# Designing a minibinder for a Sulfobacillus response regulatory protein

The target is a response regulatory domain-containing protein from Sulfobacillus thermosulfidooxidans.

Target sequence: MAIPGLVLIAEPQLMLHDLWASQLNALGLAWELVDPVKTLTNSQISEAQWLLLDASFGLEQVPAWLRAYPSLHVIVMSWDKEIQDFLPSHDRLSFLNKSSLKNRAALTQIFSHTTTSSL

Starting minibinder: SSERRRRLFRRLRKLTEIRDRLDEKFGELGRELERFGGPDEPFDGLRDFIDRIEEKVGEDIADIIKEMAEFVLDLFEDRIEEFLERLRRRR

A model of the two together, with the target as the first chain:
């Protein structure tokens, strides 16, 4: 069964792929590495709960994706923490500084926070 | 406003270009560690590249690049130690 993972990961740096896998496996989360434009255009993500989106893919489509997929939480990630200041306020949109990727407690908080806001 | 948004896009584009160049250097480093049993020019080339970036970009972008590079180099830590241990055993 090829169900899309609960966490879709748009990570352009190949060197980080094994680290993402290790961290999400440790958190008990299913995941899949994706091209965000192709995946979200094809409507194959109705089962996905999170999108980890590297800011280098562009932020212009995020509002449309949040509207098109009402159960999707988007976590914009970047090495540049100033990106956070340009994100619109939305209950299903949050930010992750990529310097925190090794910090499992920070990752747990991000996924726990987005889960509780779904009420 | 639109001036602040344009500044953000230029900053993001610059960071993305430098990131891609660093990823090429990290790929070279990984291949050197696997093929030749040790690093040679890739470490020197990486250091020189980072130094040149620090001269060419603003201090805030340079700090981001350095943090990213250090993070990725730490992921290589076990592979580097494994290589150095193999060098000692060859003697």
């Amino acid at each position: 069964m090829a169900i899309p993972g609960l966490v879709l990961i748009a990570e352009p740096q190949l060197m980080l792929h094994d680290l993402w896998a290790s961290q999400l496996n440790a958190l008990g989360l299913a995941w899949e590495l994706v091209d965000p434009v192709k995946t979200l255009t094809n409507s194959q993500i109705s089962e996905a709960q999170w999108l980890l989106l590297d800011a280098s893919f562009g932020l212009e489509q995020v509002p449309a994706w949040l509207r098109a997929y009402p159960s999707l939480h988007v976590i914009v990630m970047s090495w540049d923490k100033e990106i956070q200041d340009f994100l619109p306020s939305h209950d299903r949109l949050s930010f992750l500084n990529k310097s925190s990727l090794k910090n499992r407690a920070a990752l747990t908080q991000i996924f726990s926070h987005t889960t509780t806001s779904s009420l | 406003s639109s001036e602040r948004r344009r500044r953000l896009f230029r900053r993001l584009r610059k960071l993305t270009e430098i990131r891609d160049r660093l990823d090429e250097k990290f790929g070279e480093l990984g291949r050197e560690l696997e093929r030749f049993g040790g690093p040679d020019e890739p470490f020197d080339g990486l250091r020189d590249f980072i130094d040149r970036i620090e001269e060419k970009v603003g201090e805030d972008i340079a700090d981001i690049i350095k943090e990213m590079a250090e993070f990725v180099l730490d992921l290589f830590e076990d592979r580097i130690e494994e290589f150095l241990e193999r060098l000692r055993r060859r003697r």

All structures and outcomes here are computed predictions, with no laboratory measurement behind them.

## The two helices facing the target

Binder Leu15, in helix 1, only grazes target Asp80. Does a Leu15 to Gly variant hold the target more tightly? Seemingly not; its predicted grip loosens. Gly15 makes no lasting contact, and flexible glycine probably destabilizes the helix. The starting design remains the template, the best design so far and the basis for each new step.

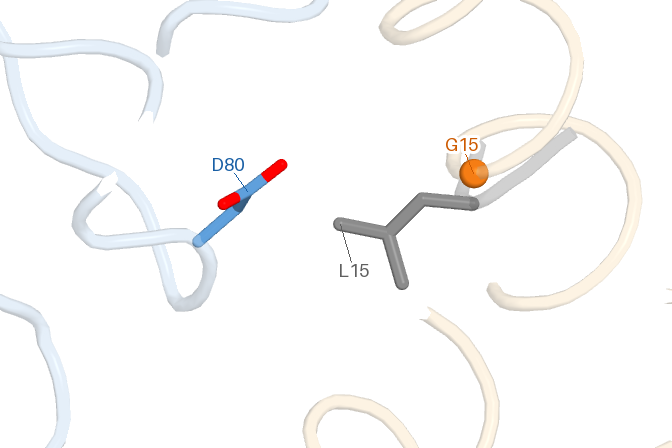
Leu15 to Gly, with the old side chain in gray, the new residue in orange and target Asp80 in blue. Each close-up shows one of several predicted models, with close polar atoms joined by dashes; the text goes by what most predictions agree on, which may be fewer bonds.

In helix 3, binder Glu67 hydrogen-bonds to target Ser99, and Phe76 rests on target Met15. Would Glu67 to Tyr with Phe76 to Val cost the binder grip? Yes, its modelled grip loosens greatly. Tyr67 touches target Trp79 and Ser99 without the hydrogen bond, while Val76 hardly reaches Met15. Either loss could matter.

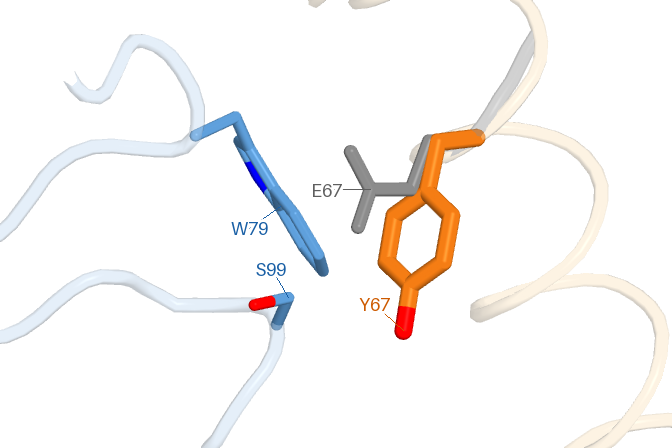
Glu67 to Tyr, beside target Trp79 and Ser99.

Binder Phe71 nestles among target Leu16, Leu19, Trp79, Ser99, Leu101 and Lys102. Does Phe71 to Ala make the binder less effective? Yes, far less, by prediction. Ala71 reaches only Trp79, suggesting that a methyl group leaves this largely hydrophobic pocket unfilled.

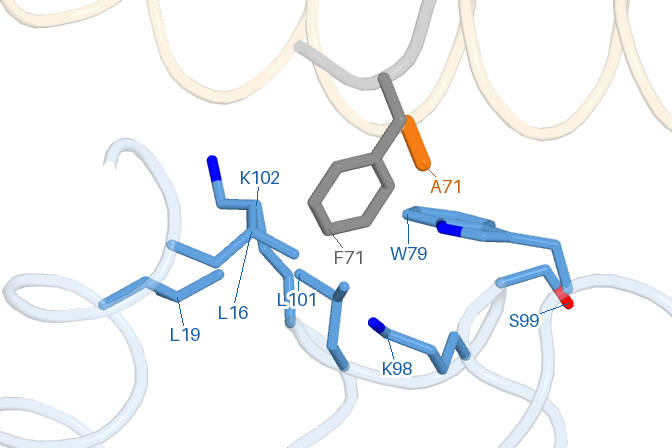
Phe71 to Ala, among target Leu16, Leu19, Trp79, Leu101 and Lys102.

## The patch around target Ile83

Binder Leu8, in helix 1, lies against target Ile83 and Phe86. Does Leu8 to Met give a tighter hold? Seemingly yes: predicted binding improves, and Met8 joins the template. Its partners are unchanged, so the longer, more flexible side chain may simply fit them better.

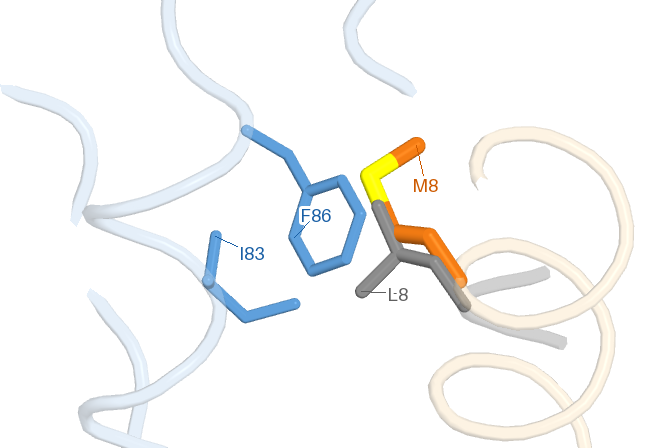
Leu8 to Met, beside target Ile83 and Phe86.

The next step pairs Met8 to Leu, on that same patch, with Asp51 to Glu, at a helix 2 position with no regular target contact. Would this variant lose grip? Yes, its computed grip loosens. Leu8 still touches target Ile83 and Phe86, and Glu51 finds no partner. Undoing the previous gain is the likely cause, though Glu51 may contribute.

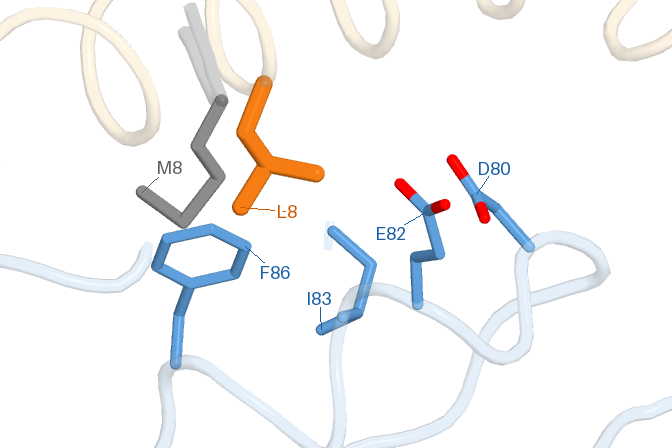
Met8 to Leu, near target Asp80, Glu82, Ile83 and Phe86.

In the template, Leu12 touches target Ala55, and Val72 touches target Met15. Do Leu12 to Met and Val72 to Thr make the binder less effective? Yes, binding is predicted to weaken. Both contacts survive, and Met12 also reaches target Ile83, so the contacts do not explain the decline. Threonine's hydroxyl may be a poor neighbor for nonpolar Met15.

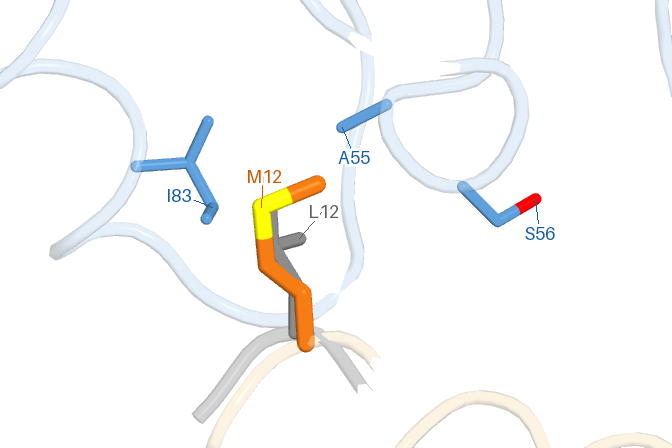
Leu12 to Met, near target Ala55, Ser56 and Ile83.

## The target loops at Gln13 and Trp79

Binder Asp23, in helix 1, hydrogen-bonds to target Gln13 and leans on target Met15. Does an Asp23 to Thr variant hold on more tightly? Seemingly not; its predicted grip loosens sharply. Thr23 still touches Met15 but loses the hydrogen bond, which suggests that this site prefers a carboxylate.

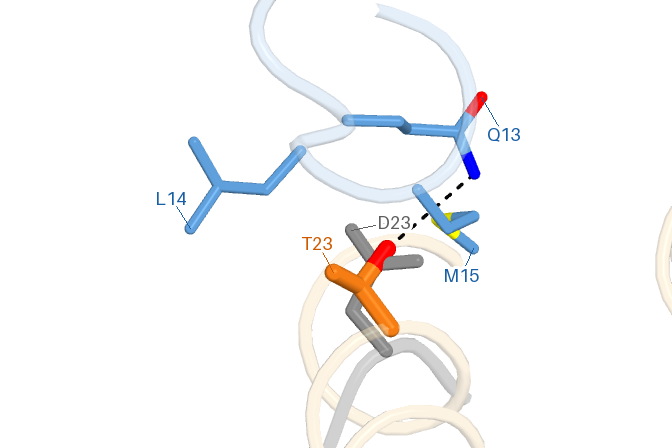
Asp23 to Thr, beside target Gln13, Leu14 and Met15.

Binder Arg19 forms a salt bridge with target Asp54, hydrogen-bonds to Ser56 and lies along Pro12 and Gln13. Binder Ile64 sits against target Trp79 and Asp80. Would Arg19 to Ile with Ile64 to Arg loosen the grip? Yes, the expected loss is large.

Ile19 touches target Gln13 and Trp79 but cannot make arginine's polar bonds, and Arg64 keeps only target Asp80. Both the broken polar network and the loss of a hydrophobic side chain at position 64 are plausible causes.

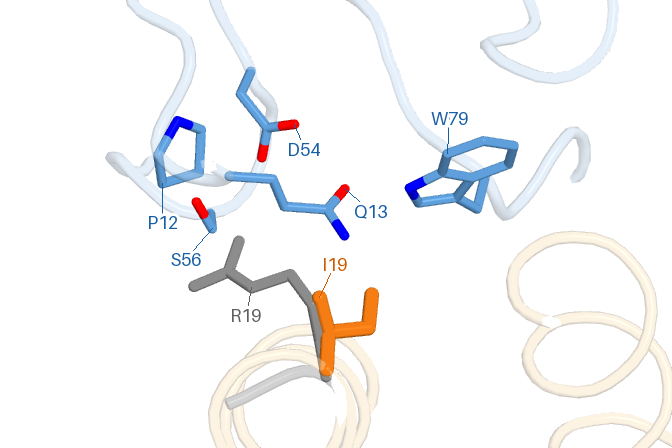
Arg19 to Ile, among target Pro12, Gln13, Asp54, Ser56 and Trp79.

Binder Gly30, in helix 1, has no regular target partner, while Ile64 meets target Trp79 and Asp80. Do Gly30 to Ser and Ile64 to Val make the binder less effective? No, it is predicted to be far more effective, and both replacements enter the template.

Ser30 stays off the target and Val64 keeps the same partners, but contacts shift elsewhere. Binder Arg4 gains a salt bridge to target Asp85, Leu15 settles on target Trp79, and Asp23 trades its hydrogen bond to target Gln13 for one to the Leu14 backbone. Binder Asp60 no longer crowds the like-charged target Glu82, although Leu75 leaves target Lys102. The smaller valine may let the helices seat better, or serine may steady helix 1; this step cannot separate the two.

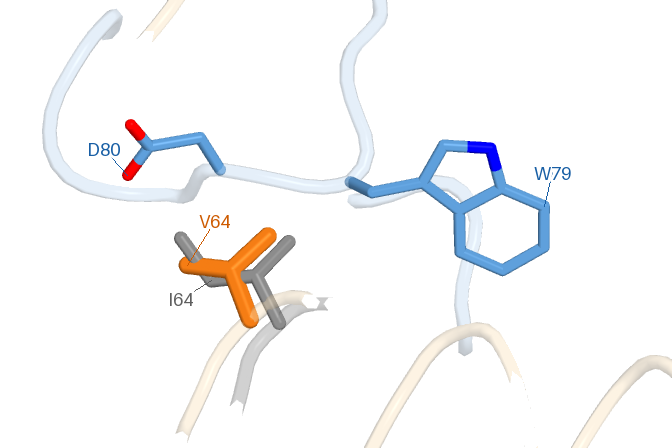
Ile64 to Val, beside target Trp79 and Asp80.

## Along helices 1 and 3

Binder Met8 rests on target Ile83 and Phe86, while Glu67 now only brushes target Trp79, Asn97 and Ser99. Does Met8 to Leu with Glu67 to Ser tighten the hold? Seemingly not; the modelled hold is much weaker. Leu8 keeps both partners, and Ser67 just skims Trp79. Leucine's earlier showing may account for part of the drop, but these small contact changes do not explain its size.

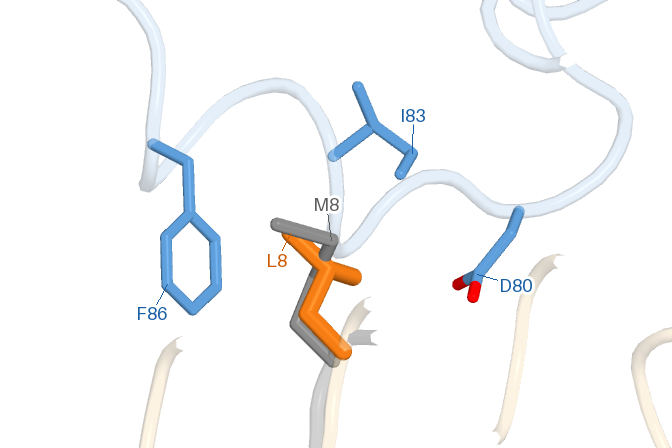
Met8 to Leu, near target Asp80, Ile83 and Phe86.

Binder Leu75 lies on target Met15, further along helix 3 from the lightly engaged Glu67. Would Glu67 to Arg with Leu75 to Asp cost the binder grip? Yes, its predicted grip loosens greatly. Arg67 has no stable partner, and Asp75 leaves Met15 for a salt bridge with target Lys102. The recently gained contacts of binder Arg4, Leu15 and Asp23 also vanish, so the new charge pair apparently cannot offset the wider disruption.

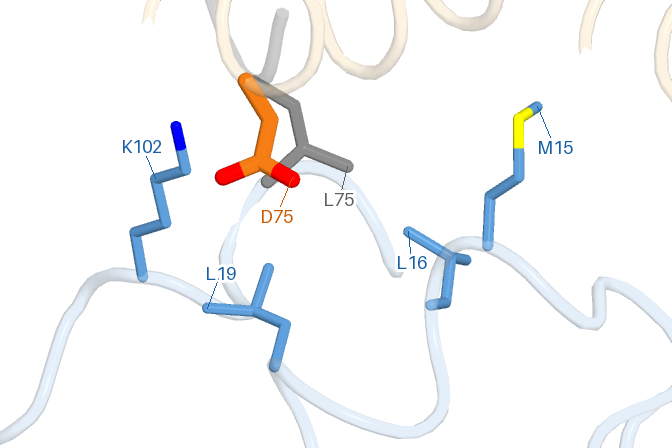
Leu75 to Asp, near target Met15, Leu16, Leu19 and Lys102.

Binder Leu15 touches target Trp79, while Asp23 sits against target Gln13 and hydrogen-bonds to the backbone of Leu14 and Met15. Do Leu15 to Asn and Asp23 to Phe make the binder less effective? Yes, far less, by prediction. The binder cannot be placed reliably, so its new contacts are unknown. Asparagine may be too polar for Trp79, and a phenyl ring cannot replace aspartate's hydrogen bonds.

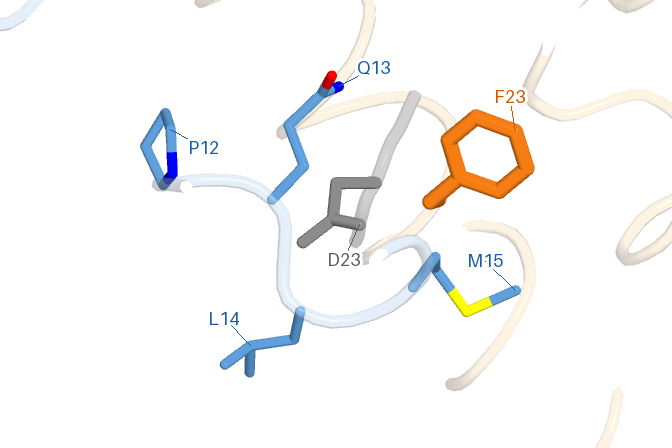
Asp23 to Phe, with target Pro12, Gln13, Leu14 and Met15.

Binder Met68 presses on target Trp79, and Phe71 fills the adjoining pocket. Does Met68 to Leu with Phe71 to Leu hold the target more tightly? Seemingly not; computed binding falls steeply, and no trustworthy bound arrangement emerges. Both replacements are hydrophobic, so shape and reach probably matter at one or both positions.

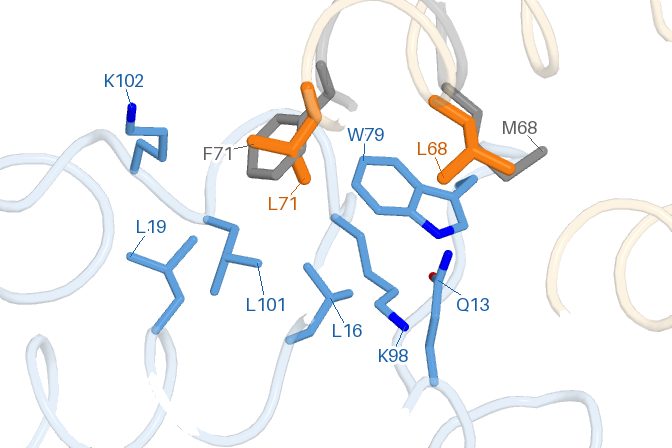
Phe71 to Leu and Met68 to Leu, with target Leu16, Leu19, Trp79, Leu101 and Lys102.

Binder Asp23 bonds to the target backbone at Leu14 and Met15, whereas Asp51 has no lasting target contact. Would a variant with Asp23 to Ser and Asp51 to Arg lose grip? Yes, its expected grip is much looser. Ser23 hydrogen-bonds to target Gln13 instead, Arg51 remains unengaged, and binder Leu15 and Leu75 lose their hydrophobic contacts. Together with the threonine result, this points toward the missing carboxylate, though Arg51 could share the blame.

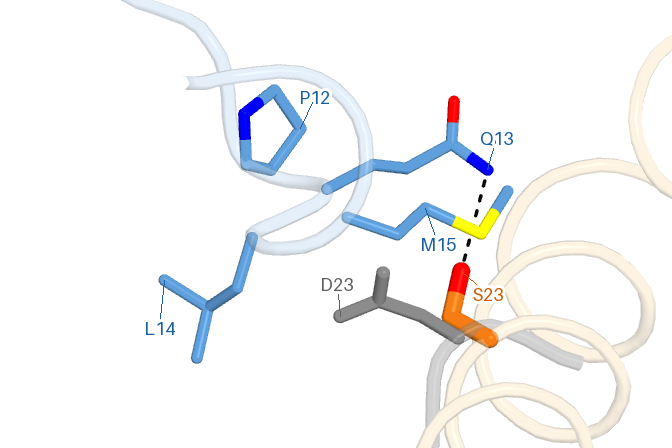
Asp23 to Ser, beside target Pro12, Gln13, Leu14 and Met15.

## Around the rim of the interface

Binder Lys25, in helix 1, makes no consistent contact with the target. Does Lys25 to Glu make the binder less effective? Yes, predicted binding weakens. Glu25 has no target partner either, so the contacts offer no explanation. Reversing the charge might disturb electrostatics within the binder.

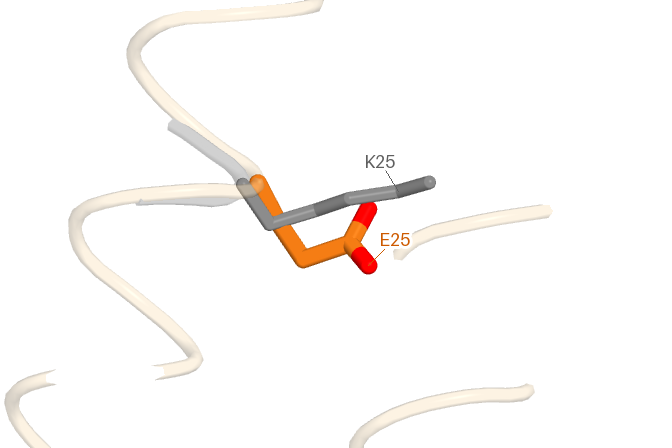
Lys25 to Glu, with no target residue near enough to draw.

Binder Leu15 rests on target Trp79, and Asp74 only grazes target Lys102. Does Leu15 to Arg with Asp74 to Trp give a tighter hold? Seemingly not; the predicted hold is far weaker, and the binder's placement is too uncertain to read contacts from. Losing leucine's nonpolar surface could be responsible, as could the bulky new tryptophan.

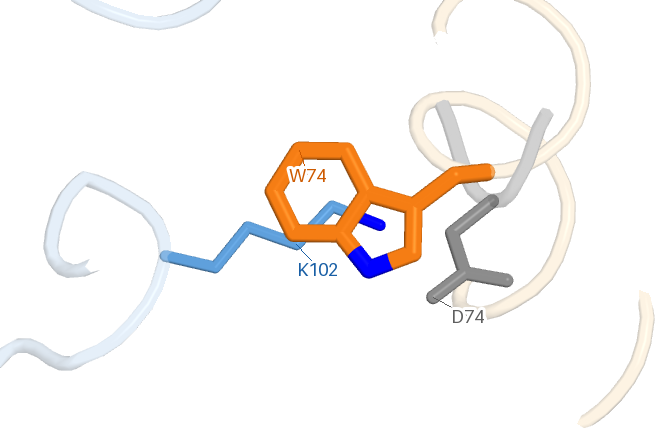
Asp74 to Trp, with target Lys102.

## The interface as a whole

The best design overall carries Leu8 to Met, Gly30 to Ser and Ile64 to Val, and is predicted to bind far better than the starting one.

Final sequence: SSERRRRMFRRLRKLTEIRDRLDEKFGELSRELERFGGPDEPFDGLRDFIDRIEEKVGEDIADVIKEMAEFVLDLFEDRIEEFLERLRRRR

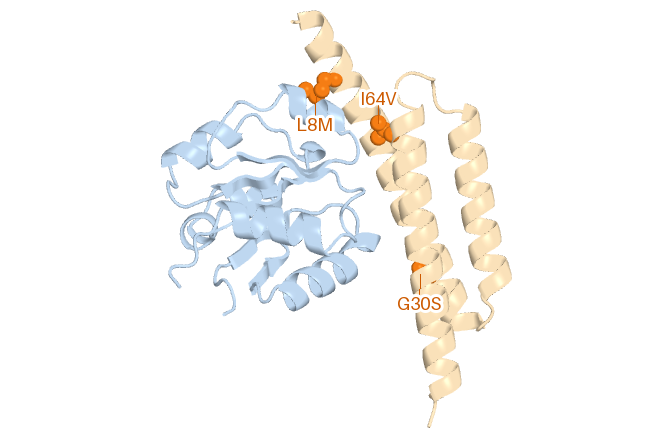
The final complex, with the target in pale blue, the binder in pale orange and the side chains changed from the start as orange spheres.

The predictions favor well-fitted hydrophobic side chains. On helix 3, that means a large aromatic, Phe71, in the pocket beside target Trp79, with Met68 and a compact Val64 against that tryptophan. Val64's benefit is seen only together with Ser30. On helix 1, Leu15 also meets Trp79, and methionine at position 8 suits target Ile83 and Phe86 better than leucine does. Binder Phe26, Val72 and Leu75 cover target Met15.

They also favor specific polar partners: a carboxylate at binder position 23 for the target backbone at Leu14 and Met15, and Arg19 for target Asp54 and Ser56. Binder Arg4, Arg7, Arg11 and Arg79 pair with other acidic target residues, and Asp78 pairs with target Lys102.

Single replacements argue against Gly15, Thr23, Glu25 and Ala71 in the binder. Paired ones caution, less directly, against putting polar or charged side chains on the hydrophobic contacts, even where a new salt bridge results.